Scientist: Which surface does the binder cover? The target is ArsD from Bacilli, a repressor of the arsenic resistance operon, and the chain shown may be only one domain of it.

Colleague: It covers one face built from a helix, a neighbouring strand and nearby loops. The strand offers its exposed backbone edge as well as side chains. The helix adds greasy patches broken up by acidic residues.

Scientist: Here are the two sequences, each numbered along its own chain.
Target: MMKKLELFEPAMCCSTGVCGPSVDEELLMVTSVFENFEGLDSIDASRHNLTSDPDAFVKNPTILKLLQENGNDILPITLLDGKIVKEGSYPTLEEFGKYGEVRFVVQSASSGSCCGGNNGSEGCC
Starting binder, 86 residues: NLPEIYVFQGPSGINFAMPLKQRGPSRYRFNTFLRAGSEVRKLTLVFERRDGRWVLTSERLEKPSAKFAKAVEEAKRLLLEVAENN

Co-folded model of the target and the binder:
């Protein structure tokens, strides 16, 4: 069964996490998750923000009610099959994995031991 | 068991390299973001199964720049390992 994931976000100039000279690493993570979800049969994921898609907020009674009761500080809001699973912050990578029925495995590019014998340096890894 | 999506942090900053779910046994597409200083670029790699081996058949870096060369080579190496071990 394909789940429907909807992420409702505050106003923003770009959703990728790269806007001008700065990088928002949380938004970059979210962008990467949504791109990888496009290849899955388990989840249909979409993002909406107040700048580019305000009609999506008005058309969803759950979202509209939350905004009316709490103001915009309740954003972002995450719905899974129409039910609220997160509000006030973005899901973590682990939470996204649960929604998409996948396991995210975090790996470092520097794998393996680099600690040689002869130095007093703390940063050998 | 659940399908696995790999997330990589490289020495040039935070890089996300996630395999596309395998759609059939012969093709992986990976979308990732590479960072060099304050700049970020999307990298797409496609590996295809040919003659019993995974072969890089497409490499596309958004707005190419020589400053990403190390990060691109690192991503290619790591993602080939993912394809081979999957």
């Amino acid at each position: 069964m394909m789940k429907k994931l909807e992420l409702f976000e505050p106003a923003m100039c770009c959703s990728t996490g790269v806007c001008g000279p700065s990088v928002d690493e949380e938004l970059l993570m979210v962008t990467s998750v949504f791109e990888n979800f496009e290849g899955l049969d388990s989840i249909d994921a979409s993002r909406h923000n107040l700048t580019s898609d305000p009609d999506a907020f008005v058309k969803n009674p759950t979202i509209l009610k939350l905004l009316q009761e709490n103001g915009n500080d309740i954003l972002p809001i995450t719905l899974l099959d129409g039910k609220i699973v997160k509000e006030g912050s973005y899901p973590t990578l682990e939470e996204f994995g649960k929604y998409g029925e996948v396991r995210f495995v975090v790996q470092s590019a520097s794998s393996g031991s680099c600690c040689g014998g002869n130095n007093g340096s703390e940063g050998c890894c | 068991n659940l399908p696995e999506i790999y997330v990589f942090q490289g020495p040039s900053g935070i890089n996300f390299a996630m395999p596309l779910k395998q759609r059939g046994p012969s093709r992986y597409r990976f979308n990732t973001f590479l960072r060099a200083g304050s700049e970020v670029r999307k990298l797409t790699l496609v590996f295809e199964r040919r003659d019993g081996r995974w072969v890089l058949t497409s490499e596309r870096l958004e707005k190419p720049s020589a400053k990403f060369a190390k990060a691109v080579e690192e991503a290619k190496r790591l993602l080939l390992e993912v394809a081979e071990n999957n």

Colleague: In the starting model, the binder's first strand runs along target residues 103 to 108. Binder P3, I5, V7 and Q9 pair with it backbone to backbone, while I5 and V7 also bury side chains against target F104. Binder E4 forms a salt bridge with target R103. Binder M18, F33 and V40 cover the helix side, where R35 and K42 meet target E25 and E35. These structures are computed, and so is every verdict on binding: each is a forecast from a modelled interface, not a laboratory measurement.

Scientist: Take the replacements L2R, N31Y and R35W together. L2 is in the leading loop, and the other two are on the third strand.

Colleague: That design is a poorer predicted binder, so the starting design remains the working design. L2 had rested on target E101 and V102, N31 lay lightly by E35 and N36, and R35 held a salt bridge with E25. The model doesn't place the new side chains reliably. One likely cost is the R35 charge pair, which tryptophan cannot make, but three replacements came together and none can be blamed alone.

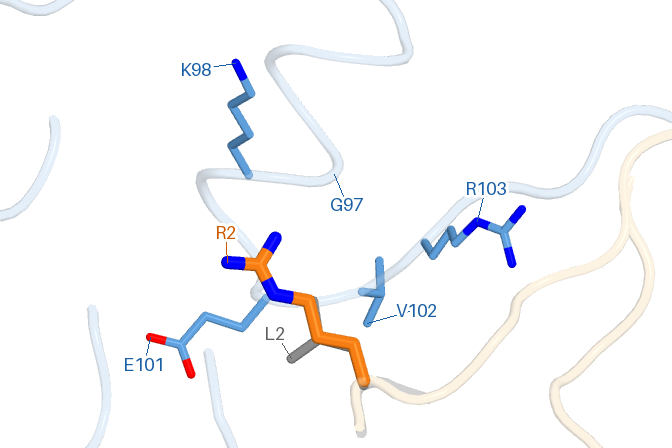
Close-up of L2R, with the old side chain in gray, the new one in orange and target residues including E101, V102 and R103 in blue. These views use one predicted model apiece and draw its polar contacts as dashes; some don't hold up in repeat predictions, and the text doesn't count them.

Scientist: What about P19A alone, on the second strand?

Colleague: Predicted binding is improved, and P19A joins the working design. Both proline and alanine only brush target N36, so direct contact explains little. Nearby, binder I5 now reaches F37 and L20 reaches L40, though V40 loses L28. Proline is an awkward fit within a strand, so alanine may simply let this one settle better.

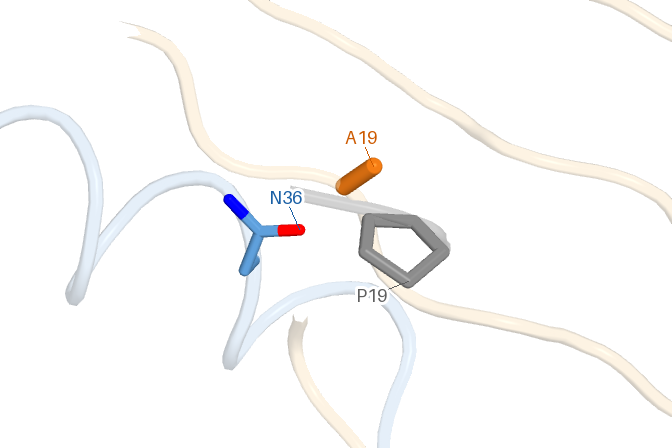
Close-up of P19A beside target N36.

Scientist: Now Q9V, near the end of the first strand.

Colleague: Predicted binding is essentially unchanged, and the working design stays as it is. Q9 touches target V106, Q107 and A109 only lightly. V9 shows a backbone hydrogen bond with Q107, but elsewhere I5 loses F37 and L20 loses G39. Those small gains and losses may offset each other.

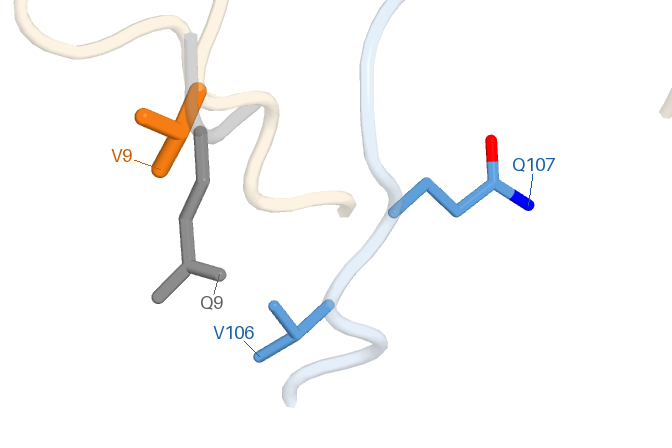
Close-up of Q9V beside target V106 and Q107.

Scientist: E4Y with Y6H, both on the first strand?

Colleague: This pair ranks worse and is set aside. Y4 still lies on target V105, but the salt bridge from E4 to R103 is gone. H6 keeps only slight contact with V105 and Q107, where Y6 had rested firmly. The whole pose also shifts, and I5 loses N36 and F37. Losing the negative charge opposite R103 probably hurts, though the pair doesn't separate that from the change at 6.

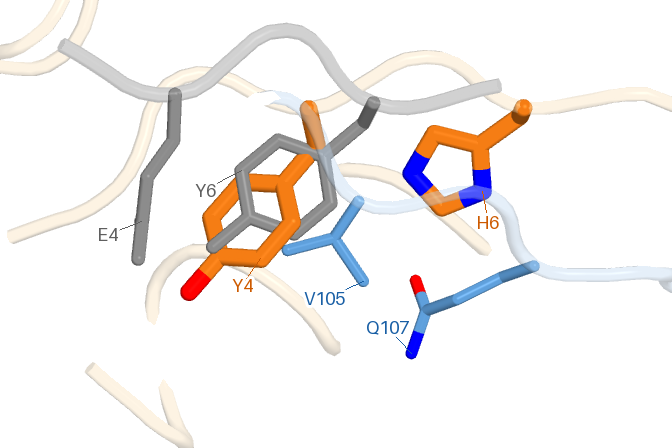
Close-up of E4Y and Y6H beside target V105 and Q107, with the old binder laid onto the new pose.

Scientist: Then E4Q, Y6T and M18E in one design. M18 is on the second strand.

Colleague: The trio is predicted to bind more weakly, so the working design keeps E4, Y6 and M18. M18 had covered target S32 and V33, E4 had paired with R103, and Y6 had lain against V105 and Q107. No trustworthy placement emerges for the replacements. Glutamine is neutral and cannot replace the salt bridge, and glutamate puts a charge where a greasy side chain sat. Either could contribute, but their shares are unknown.

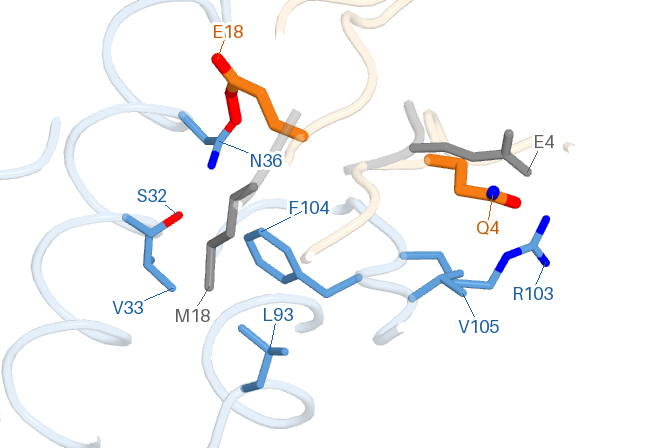
Close-up of M18E and E4Q near target residues including S32, V33, R103 and V105.

Scientist: V82L, on the binder's helix?

Colleague: No real change in predicted binding, so V82 stays. Valine grazes target Q107, while the larger leucine rests on it properly. In the same model Y6 gives up its own contact with Q107. One contact seems to have been traded for another.

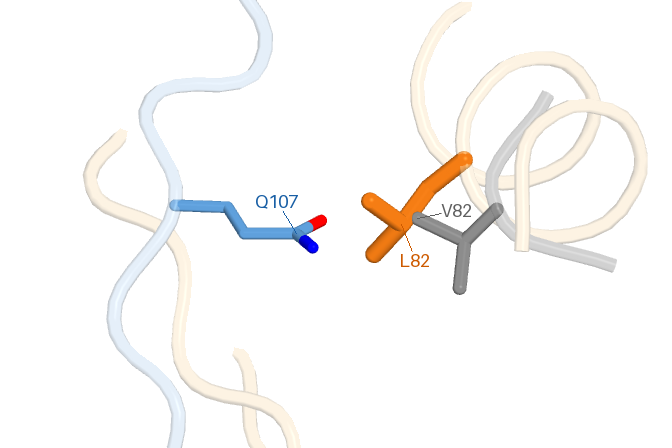
Close-up of V82L beside target Q107, with the old binder laid onto the new pose.

Scientist: Consider Y6F and N31D together.

Colleague: They make a poorer predicted binder, and neither is kept. Y6 had rested on target V105 and Q107, and N31 had sat loosely near N36. The new side chains are not placed dependably, so the contacts don't explain the drop. A negative charge at 31 might be uncomfortable near the acidic E35, but that is only a suspicion.

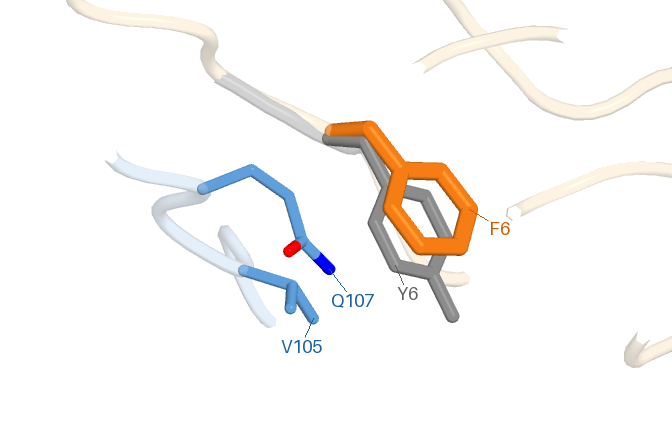
Close-up of Y6F beside target V105 and Q107.

Scientist: V7L, by itself?

Colleague: It ranks worse, and V7 remains. That valine sits in the middle of the first strand, against target L93, F104 and V106, with its backbone paired to V105 and Q107. The model finds no reliable home for leucine. Both side chains are greasy, so size is the likelier problem: the space may be too snug for the longer one.

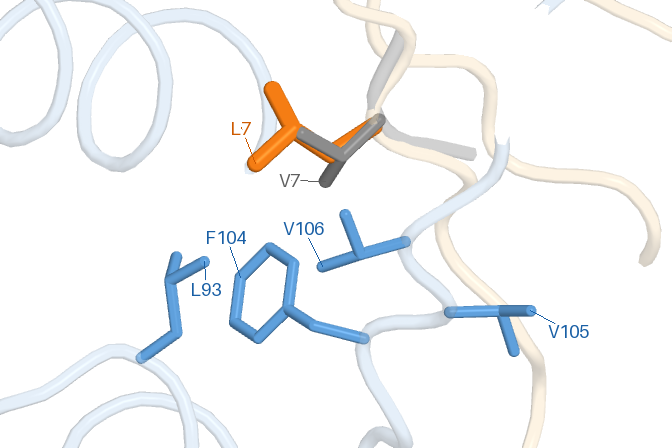
Close-up of V7L among target L93, F104, V105 and V106.

Scientist: Y6F again, this time with Q9Y.

Colleague: The predictions call it level with the working design, so neither replacement is carried forward. F6 keeps the contacts with target V105 and Q107, which suggests the tyrosine's hydroxyl isn't essential there. Y9 gains a firmer hold on V106 than Q9 had. That extra contact brings no predicted benefit in this setting.

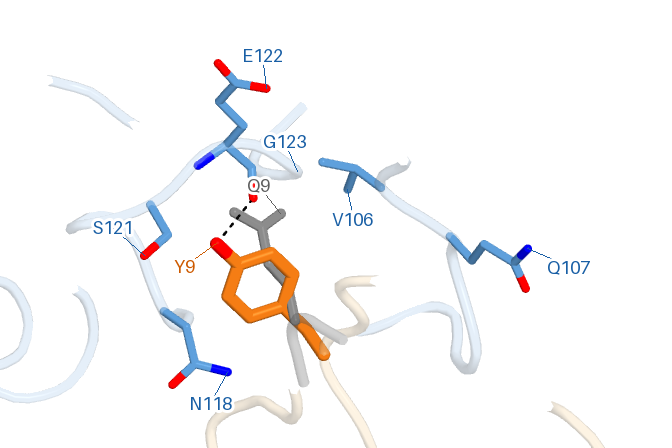
Close-up of Q9Y beside target residues including V106 and Q107.

Scientist: Y6F, N15L and N31D in one design? N15 is on the second strand.

Colleague: This one is a far better predicted binder, and all three replacements join P19A in the working design. L15 now lightly touches target E25 and L28, where N15 had no steady contact. F6 keeps V105, and P11 gains A109. D31 sits close to E35, like charge near like charge, while V7 loses L93 and R35 loses V23.

Scientist: Y6F and N31D did poorly as a pair, though.

Colleague: Yes, and on the same background. Adding N15L is the only difference, so it accounts for the turnaround in that company. Leucine's greasy bulk may suit the surface near L28, but such light contacts don't fully explain so large a gain.

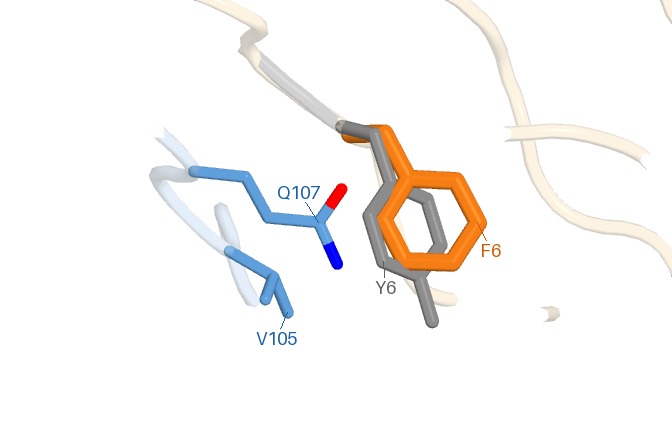
Close-up of Y6F beside target V105 and Q107.

Scientist: On that design, I5F, L15M and F33I together.

Colleague: Predicted binding is reduced sharply, and the working design is untouched. I5 had filled a pocket lined by target N36, F37, V102 and F104, with its backbone paired to R103 and V105. F33 had covered L28, and L15 had touched E25 and L28. None of the newcomers is placed with any certainty. All six side chains are nonpolar, so changed size and shape is the natural suspect, but the trio hides which position matters most.

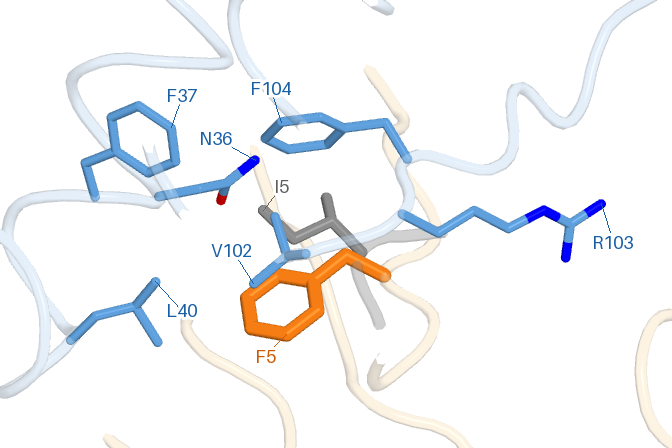
Close-up of I5F near target residues including N36, F37, V102 and F104.

Scientist: V82A, back on the helix?

Colleague: It is predicted to bind more weakly, so V82 stays. Valine's slight touch on target Q107 disappears with the smaller alanine. Leucine held its ground here earlier, which fits a modest need for bulk at this spot.

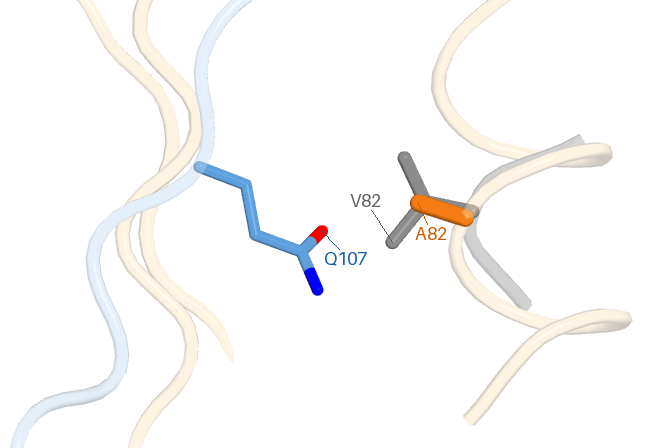
Close-up of V82A beside target Q107.

Scientist: L2P with Q9V?

Colleague: About the same predicted binding, so the working design doesn't change. P2 still rests on target V102 but loses E101. V9 keeps both backbone hydrogen bonds, to Q107 and A109, which don't depend on the glutamine side chain. The main contacts survive, in keeping with the flat result.

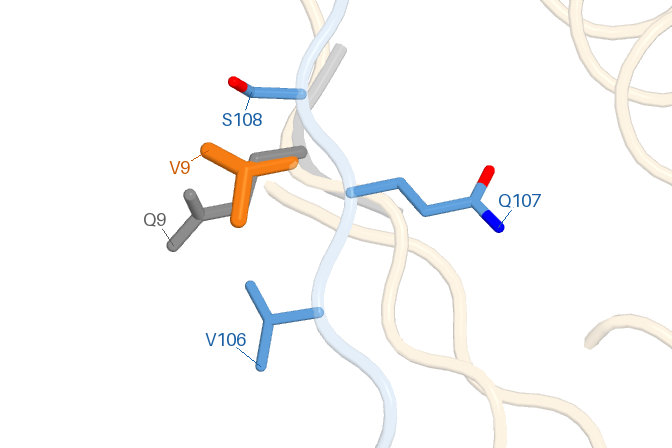
Close-up of Q9V beside target V106, Q107 and S108.

Scientist: Q9Y returns, now with K42R on the fourth strand.

Colleague: The pair ranks far better, and both replacements enter the working design. Y9 lies against target M29 and V106 while keeping its backbone bonds to Q107 and A109. R42 preserves the salt bridge K42 made with E35. Around them, binder R29 also pairs with E35, and D31 now hydrogen-bonds to S32 and no longer shows up as a charge clash. The broad aromatic ring probably helps by covering greasy surface, but K42R came with it, so the credit can't be divided.

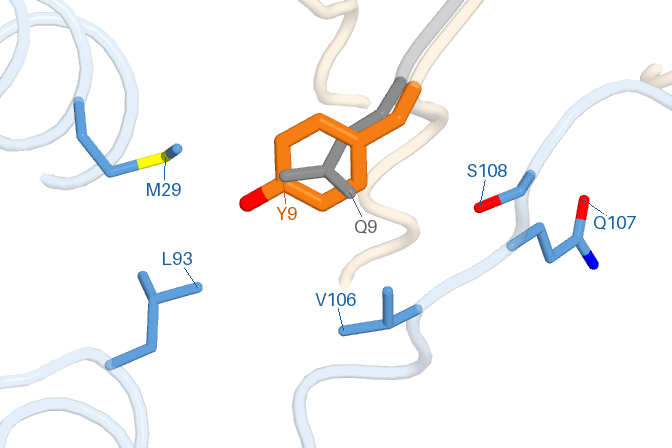
Close-up of Q9Y beside target residues including M29, V106 and Q107.

Scientist: M18N, L20N and R42K in one design?

Colleague: A much poorer predicted binder, so M18, L20 and R42 are retained. M18 had covered target M29, S32, V33 and N36, and N18 merely grazes N36 and L40. L20 had lain on G39 and L40, with its backbone bonded to N36, and N20 holds nothing steadily. K42 also loses E35, and the pose shifts. Swapping two greasy side chains for polar ones likely weakens the grip on this patch, though R42K may add to the loss.

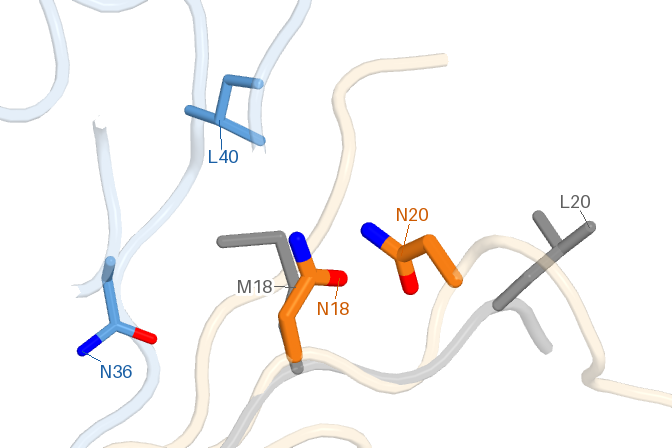
Close-up of M18N and L20N beside target N36 and L40, with the old binder laid onto the new pose.

Scientist: A19E, alone?

Colleague: Predicted binding falls a long way, and A19 stays. Alanine only skims target N36, and the model can't settle where glutamate goes. A larger, charged side chain probably doesn't suit this close spot.

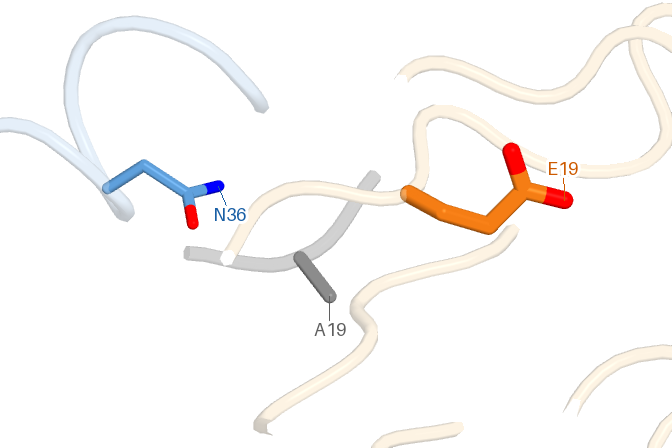
Close-up of A19E beside target N36.

Scientist: Y9N together with V40I?

Colleague: The design ranks worse, leaving Y9 and V40 in place. N9 keeps the backbone bonds to target Q107 and A109 but loses the side-chain contact with M29 and V106. I40 still covers V18 and V23, just as V40 did, and binder N86 gains a hydrogen bond to Q107. The missing aromatic surface at 9 is the likelier reason, although V40I isn't ruled out.

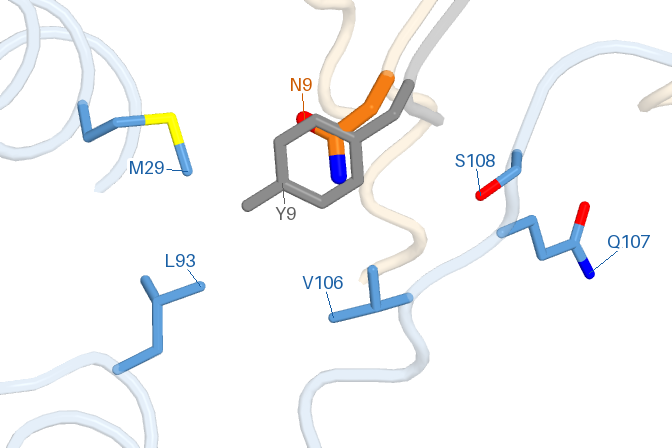
Close-up of Y9N beside target residues including M29, V106 and Q107.

Scientist: And Y9K on its own?

Colleague: It is predicted to bind far more weakly, so Y9 is kept. K9 just skirts target Q107 and A109: the hold on M29 and V106 is gone, and so are the backbone bonds. P11 also loses A109, and M18 loses N36. Here the change at 9 stands alone, and a charged, flexible chain seems a poor substitute for an aromatic ring on greasy surface.

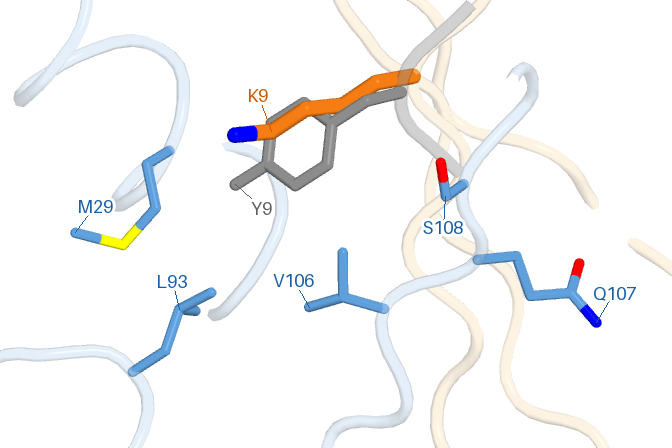
Close-up of Y9K beside target residues including M29, V106 and Q107.

Scientist: Which design stands as the best overall?

Colleague: The one completed by Q9Y and K42R. Relative to the start it carries Y6F, Q9Y, N15L, P19A, N31D and K42R, and it is a far better predicted binder.
Final binder: NLPEIFVFYGPSGILFAMALKQRGPSRYRFDTFLRAGSEVRRLTLVFERRDGRWVLTSERLEKPSAKFAKAVEEAKRLLLEVAENN

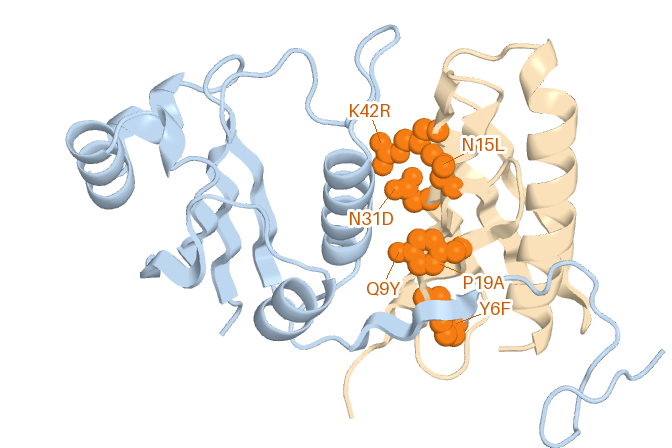
The whole final complex, with the target in pale blue, the binder in pale orange and the side chains that differ from the start as orange spheres.

Scientist: So what does this target want from a binder?

Colleague: The predictions favor a first strand that pairs along target residues 103 to 108. Within it, position 5 holds isoleucine in a greasy pocket, and position 7 wants valine rather than leucine. Position 6 accepts phenylalanine or tyrosine, while histidine and threonine appeared only in weaker combinations. Position 9 tolerates glutamine or valine, but the best design has tyrosine there, and lysine is clearly disfavored.

Scientist: And the helix side?

Colleague: Keep greasy side chains at 18, 20 and 33, and a small one at 19: alanine beats proline, and glutamate does badly. Leucine at 15 helps alongside Y6F and N31D. Position 82 wants at least valine's bulk.

Scientist: Where do charges belong?

Colleague: Opposite their partners: glutamate at 4 facing target R103, and arginines at 35 and 42 facing E25 and E35. The support is indirect, since 4, 35 and 42 were only changed in company, and the gain from lysine to arginine at 42 was never isolated. Avoid polar or charged side chains where the binder meets greasy surface, and don't judge a replacement from one combination: Y6F and N31D look poor as a pair, yet both sit in the best predicted design.